User: The target is adenylate cyclase Cya3 from Roseobacteraceae, possibly just one domain of it: MGWLEVYADRPAEAFGHFEHAMRLSPLDPMNFNNLVGMASAHQISGGYGASADLFLRALMERPSAFWIHRNLAPALLAAGRIDEAEVSKAALLKAYPDMTIRRYKEAMVFSPQALEGFSVYLRKLGIPEE

The starting binder is this nanobody: QVQLVESGGGLVQAGDSLRLSCAASGRTDSINLMGWFRQAPGKERERVASIFLSSGSTDYADSVKGRFTISRDNAKRTLYLQMNTLKPEDTAVYYCAALGSSLKLYWGQGTQVTVSS

A model of the two together, with the target as the first chain:
Amino acid sequence: MGWLEVYADRPAEAFGHFEHAMRLSPLDPMNFNNLVGMASAHQISGGYGASADLFLRALMERPSAFWIHRNLAPALLAAGRIDEAEVSKAALLKAYPDMTIRRYKEAMVFSPQALEGFSVYLRKLGIPEE
Amino acid sequence: QVQLVESGGGLVQAGDSLRLSCAASGRTDSINLMGWFRQAPGKERERVASIFLSSGSTDYADSVKGRFTISRDNAKRTLYLQMNTLKPEDTAVYYCAALGSSLKLYWGQGTQVTVSS
């Protein structure tokens, strides 16, 4: 339920569902996905610092989740954490050397408005359009 | 080039308290996120608690909320986990972890906590 609200640009409703799911099942492997979902909801609502911190907690828990950098890098830059954003971008390109803004938008299921907002920061980090 | 060394584990009875320590050494100036993880035999490693050193913002797994407290002494570069009202299901190897702004993840070697019923 929480991810449906993120994909529909309804972050306030998503927060409640993710927090409730984590409370009910604290040892559930799905808690990682709920943490990432909360981070994504913060990102589309403009809470870039909170978003970045939640993505960093998720990476500490599952460091092989390289796909997180697709959101973490732009969240860090938007939060003014420029050096951390460059490190996250480097990790992104190491995992996805062919990454472009077009491929990013094709791979993600966020709304077009949210994707363009995230893409502004990916573009500022030097990710090519094509 | 960060080393993390845990101490304070041991064998205790249900209801007892323990305090774990994690001493950080080396180039720790880039470290801002630290945490405690645990792994019981036959189970996946799980998050117990974490703290951002700059803000003091903490996070706890629901299974330990109200019983465990994460804290730090930045001057001594030491992370603590105060574990109260221990239960047999808290039995695990406890690991200290640190994530720096370089996204390098550092782990200690772990300390065993055994809670007998």

How does it sit on the target?

Advisor: All the structures and binding changes here are computed, and none has been checked by measurement. Numbering runs sequentially along each chain, without an antibody scheme.

The nanobody's Leu33 in CDR1, Phe52 in CDR2 and framework Phe37 cover a helical stretch of the target bearing Asp53, Leu56, Arg57, Met60 and Glu61. Binder Ser50 and Ser57 hydrogen-bond to target Arg57, and binder Arg47 forms a salt bridge with target Glu61. In CDR3, Leu103 lies against target Val87 and Ser88, and Leu105 against Met60 and Pro63. Framework Asp62 reaches target Arg23 and Pro26.

User: G35P replaces a CDR1 glycine that grazes target Met60. Which binds more tightly, this mutant or the starting design?

Advisor: The starting design is predicted to, by far. The mutant has no reliable modelled placement. Proline restricts the backbone and removes an amide hydrogen, so it may distort the strand supporting the binding face.

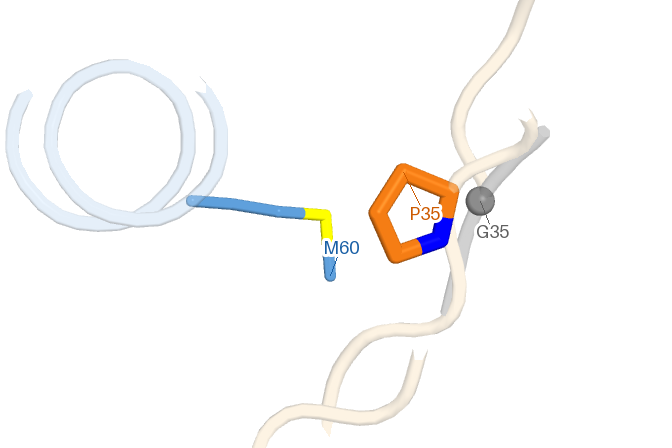
G35P is overlaid on the earlier pose near target Met60, with the old residue gray, the new one orange and target residues blue. The close-ups each come from a single predicted structure, whose polar contacts are dashed; some don't hold up in repeat predictions, and the text doesn't count them.

User: Leu99 in CDR3 lightly touches target Leu56 and Met60. Is L99Y deleterious, neutral or advantageous?

Advisor: It is predicted to be strongly deleterious. Tyr99 rests against target Leu56 and Leu59, contacts that do not explain the loss. Its larger, rigid ring may fit this space less well.

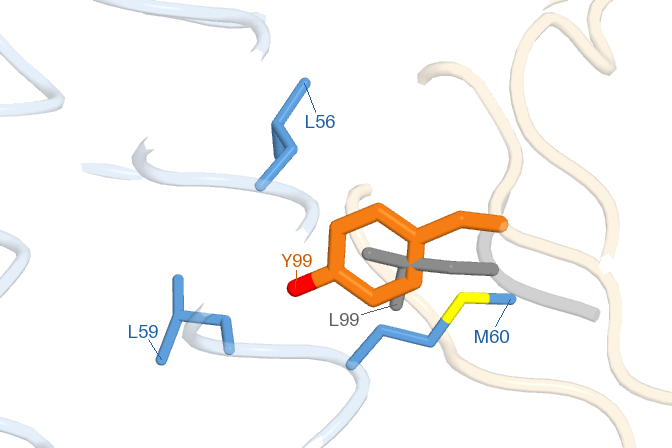
L99Y is shown with target Leu56, Leu59 and Met60.

User: In CDR3, Ser101 and Ser102 skim target Val87, while Lys104 has no consistent partner. How would binding shift with S101T+S102R+K104E?

Advisor: It is predicted to strengthen, making this the best design so far. Thr101 meets target Glu84 and Arg102 lies against target Val87. Glu104 still has no regular contact, and binder Leu105 leaves target Met60. The larger side chains at 101 and 102 may cover the helical surface better, but no single substitution can take the credit. All three carry forward.

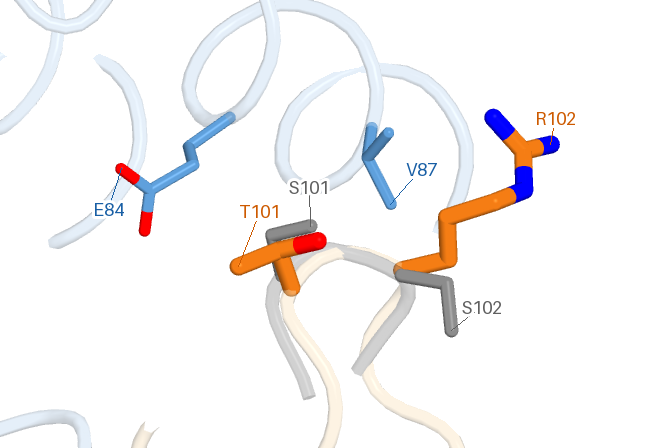
S101T and S102R are shown with target Glu84 and Val87.

User: Asp59 in CDR2 leans on target Arg57. How does D59S affect the thermodynamic favourability of binding?

Advisor: It is essentially unaffected in the prediction, so Asp59 stays. Serine also rests against Arg57, suggesting that this contact does not need a negative charge.

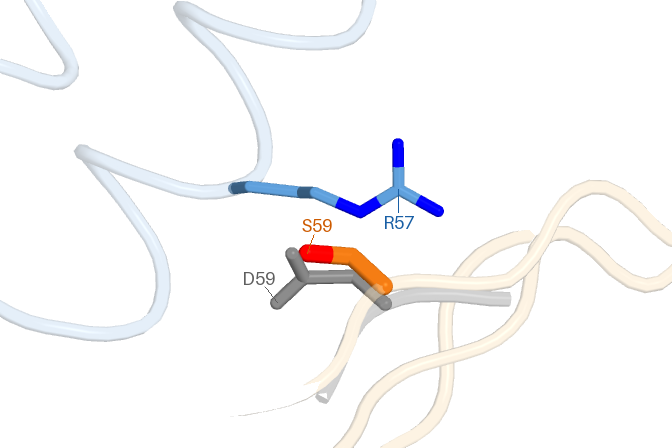
D59S is shown with target Arg57.

User: Leu33 in CDR1 nestles against target Leu56, Arg57 and Met60. Evaluate L33V against the best design so far.

Advisor: It is expected to underperform badly, and no convincing binding arrangement emerges. Valine is still hydrophobic, but it is shorter and branches nearer the backbone, so it may not reach across this patch.

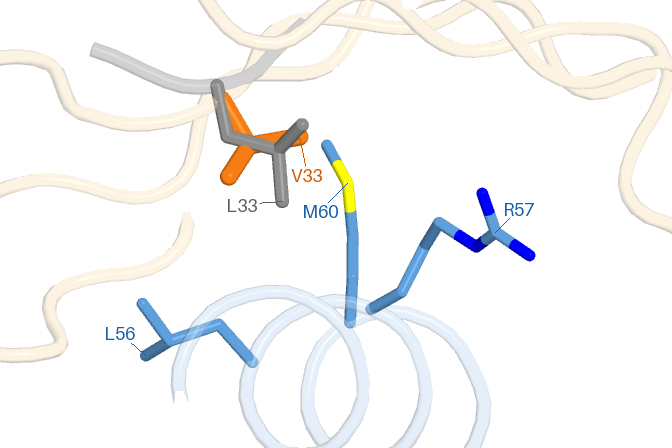
L33V is shown with target Leu56, Arg57 and Met60.

User: L33Y puts tyrosine in place of that leucine, facing the same patch. Does this mutant or the best design so far bind more tightly?

Advisor: The best design so far does, by a wide predicted margin. The mutant's position on the target is uncertain. With both valine and tyrosine faring poorly, the site seems to need leucine's particular size and shape.

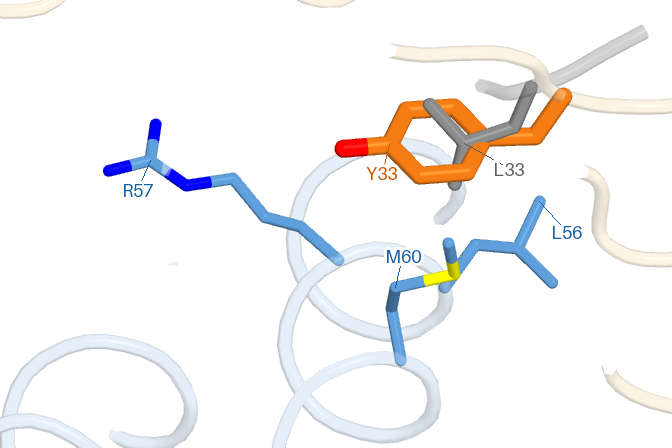
L33Y is shown with target Leu56, Arg57 and Met60.

User: Leu103 in CDR3 sits against target Val87. Is L103S harmful, neutral or helpful to binding?

Advisor: It is predicted to be very harmful, leaving no dependable model of the complex. Small, polar serine probably gives up hydrophobic contact that holds CDR3 against the target.

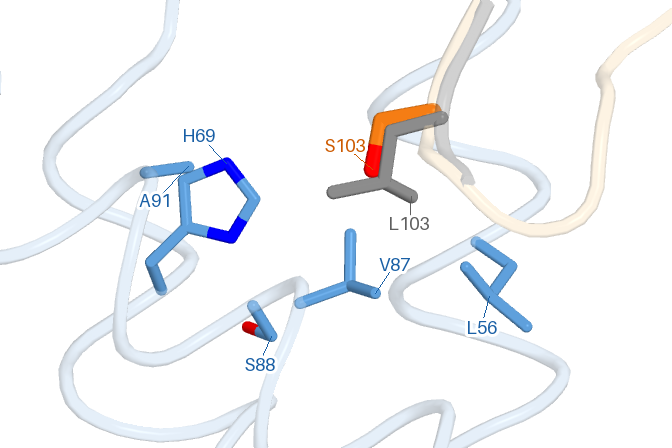
L103S is overlaid on the earlier pose with target Leu56, His69, Val87, Ser88 and Ala91.

User: Ser50 in CDR2 hydrogen-bonds to target Arg57. How would binding shift if the binder took on S50Y?

Advisor: Predicted binding weakens sharply, and the mutant cannot be placed with confidence. Tyrosine keeps a hydroxyl but holds it much farther out, on a ring that probably crowds the arginine.

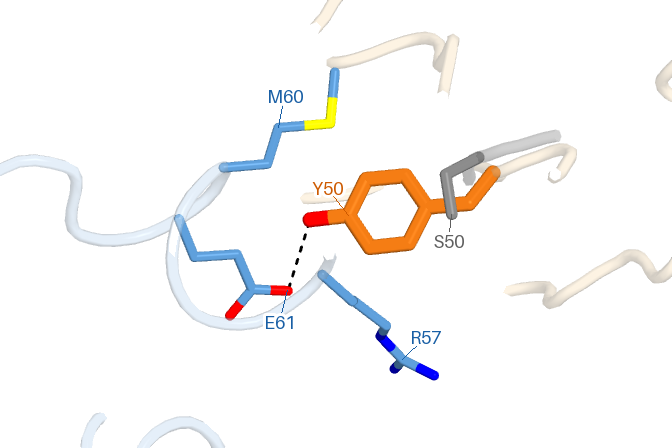
S50Y is shown with target Arg57, Met60 and Glu61.

User: Met34 in CDR1 makes only glancing contact with target Met60. What does M34E do to the favourability of binding?

Advisor: The computed favourability drops steeply, with no clear bound arrangement. Such a slight contact hardly explains this. The position usually points into a nanobody's core, where a charged glutamate could disturb the fold.

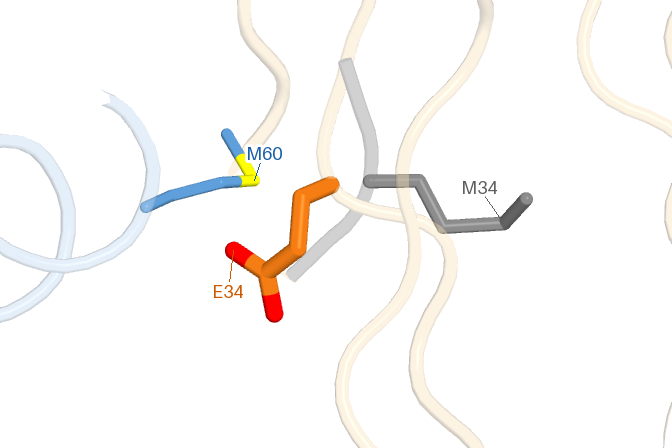
M34E is overlaid on the earlier pose near target Met60.

User: S50D swaps the serine that hydrogen-bonds to target Arg57 for aspartate. How does it compare with the best design so far?

Advisor: It is predicted to outperform that design, and it carries forward. Asp50 presses against Arg57 and forms a salt bridge with it, although binder Arg47 now lies near that same positive charge. A short acidic side chain seems to complement the target's arginine without tyrosine's bulk.

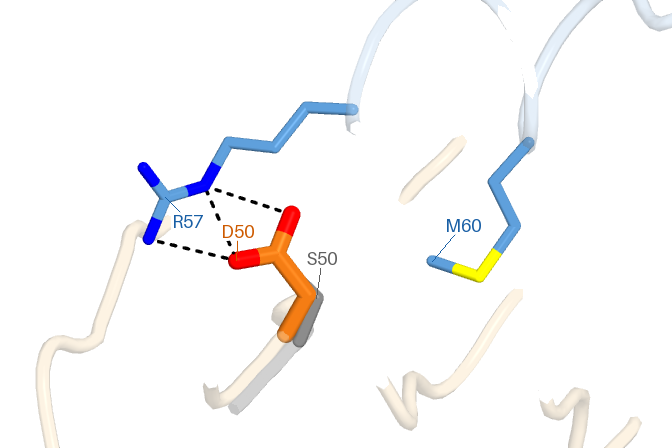
S50D is shown with target Arg57 and Met60.

User: Thr101 in CDR3 rests on target Glu84. Which binds more tightly, the T101F mutant or the best design so far?

Advisor: The mutant is predicted to, so Phe101 is kept. It also lies against Glu84, which gains a hydrogen bond from binder Asn32, while binder Arg47 loses its salt bridge with target Glu61. The ring may cover more of Glu84's nonpolar stem and help position it for the new bond.

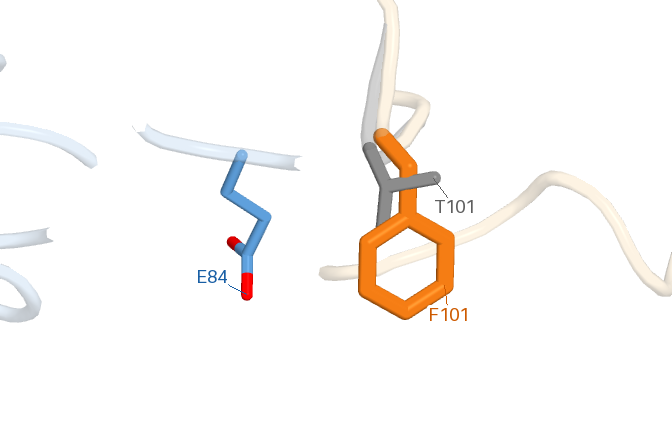
T101F is shown with target Glu84.

User: Binder Gly35 grazes target Met60, Phe52 covers target Asp53, Leu56 and Arg57, and Leu99 now sits against target Leu56 and Met60. Is G35F+F52L+L99F advantageous, neutral or deleterious?

Advisor: It is severely deleterious in the prediction, and no trustworthy pose results. New rings at 35 and 99 may crowd the helix while position 52 loses its broad aromatic face, but these effects cannot be separated.

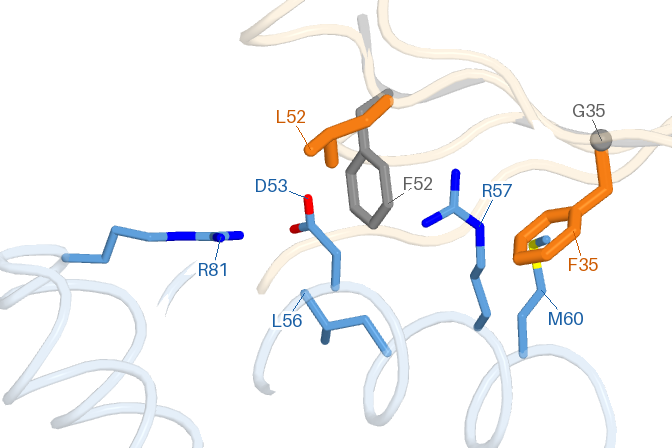
F52L and G35F are overlaid on the earlier pose with target Asp53, Leu56, Arg57, Met60 and Arg81.

User: Binder Asp50 pairs with target Arg57, while Phe101 and Arg102 contact target Glu84 and Val87, respectively. How would binding shift with D50S+F101S+R102S?

Advisor: It is expected to weaken greatly. This restores the starting sequence apart from Glu104. Ser50 offers Arg57 a hydrogen bond instead of a salt bridge, Ser101 and Ser102 only brush Val87, and binder Asn32 loses its bond to Glu84. Binder Ser57 regains a backbone hydrogen bond to Arg57, and binder Arg47 no longer lies close to that like charge, but this apparently cannot offset the losses.

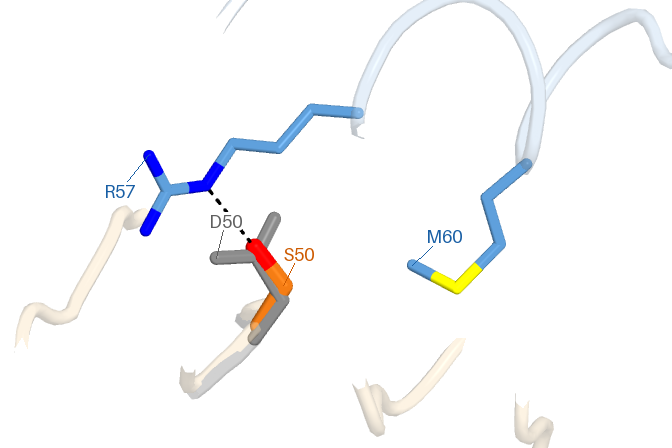
D50S is shown with target Arg57 and Met60.

User: Binder Asn32 hydrogen-bonds to target Glu84, Asp59 touches target Arg57, and Leu103 meets target Val87. How does N32W+D59Q+L103F affect the favourability of binding?

Advisor: It is predicted to stay about the same, so none of these is kept. Trp32 lies against target Leu56, Glu84 and Val87, and Gln59 hydrogen-bonds to Arg57. Phe103 reaches target Leu59, His69, Leu72, Val87, Ser88 and Ala91.

Elsewhere, binder Arg47 regains its salt bridge, and Leu99 and Leu105 pick up target Leu59 and Met60. However, binder Phe37 leaves target Glu61, and Asp62 leaves target Arg23. The gains and losses may cancel, so broader contact need not mean tighter predicted binding.

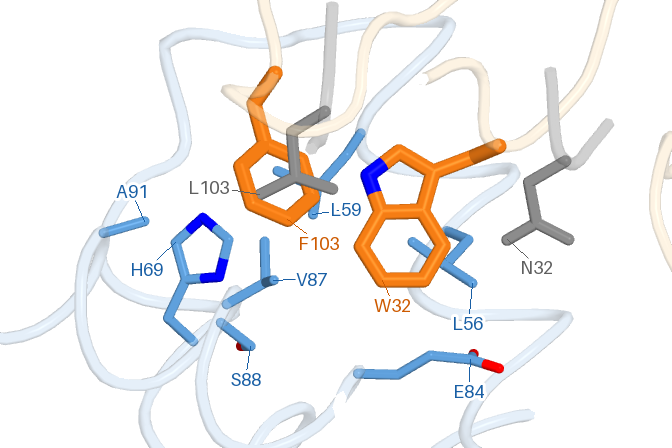
L103F and N32W are shown with target Leu56, Leu59, His69, Glu84, Val87, Ser88 and Ala91.

User: Binder Leu99 lies against target Leu56 and Met60. Evaluate L99W against the best design so far.

Advisor: It is predicted to fall far short, with no well-defined placement. Tyrosine also does poorly here, as does the combination containing phenylalanine, suggesting that aromatic rings are too bulky for this spot.

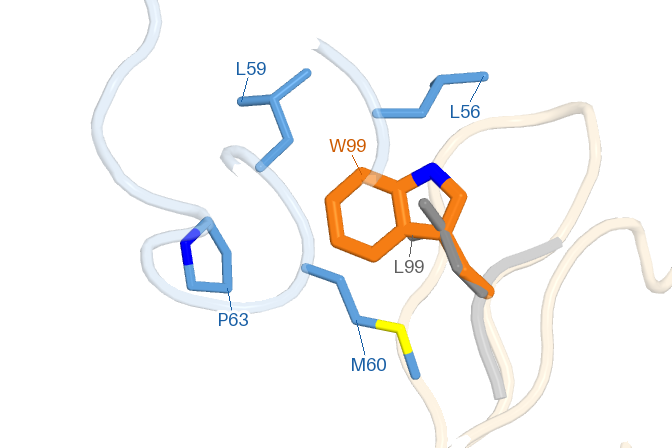
L99W is shown with target Leu56, Leu59, Met60 and Pro63.

User: Binder Leu33 now contacts target Arg57 and Met60. Which binds more tightly, the L33E mutant or the best design so far?

Advisor: The predictions strongly favor the best design so far and leave the mutant's pose unresolved. Glutamate could in principle pair with Arg57, but burying its charge beside Met60 and losing leucine's fit probably costs more.

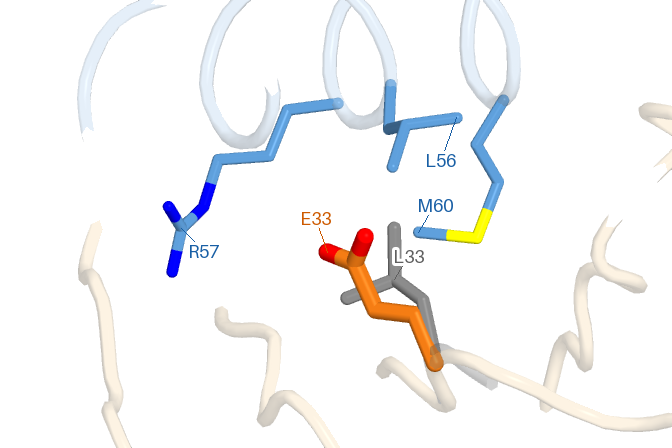
L33E is overlaid on the earlier pose with target Leu56, Arg57 and Met60.

User: Which design comes out best overall?

Advisor: It is the one carrying S50D+S101F+S102R+K104E relative to the start: QVQLVESGGGLVQAGDSLRLSCAASGRTDSINLMGWFRQAPGKERERVADIFLSSGSTDYADSVKGRFTISRDNAKRTLYLQMNTLKPEDTAVYYCAALGFRLELYWGQGTQVTVSS

It is predicted to bind far better than the starting design, and its interface is modelled with confidence.

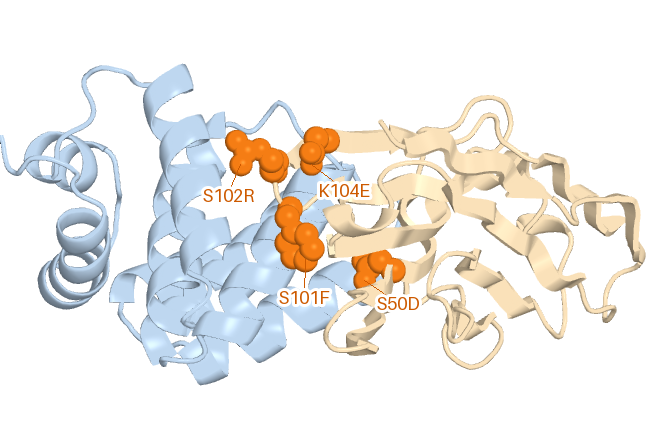
The final complex is shown with the target pale blue, the binder pale orange and the side chains that differ from the start as orange spheres.

User: What does this target want from a binder?

Advisor: The predictions favor a close fit around target Leu56, Arg57 and Met60. That means leucines at binder positions 33 and 99, and a short acidic aspartate at 50 to pair with Arg57. Binder Phe37 and Phe52 flank this patch, though neither is varied alone, while position 59 tolerates losing its charge.

At target Glu84 and Val87, they favor phenylalanine at binder position 101 and a sizeable hydrophobic residue at 103. Binder Arg102 and Glu104 accompany an improvement, but their separate contributions are unknown.

They argue against bulky rings at binder positions 33, 50 and 99, a shorter or acidic residue at 33, and serine at 103. They also disfavor glutamate at 34 and proline at 35, where the nanobody's own fold is probably at stake.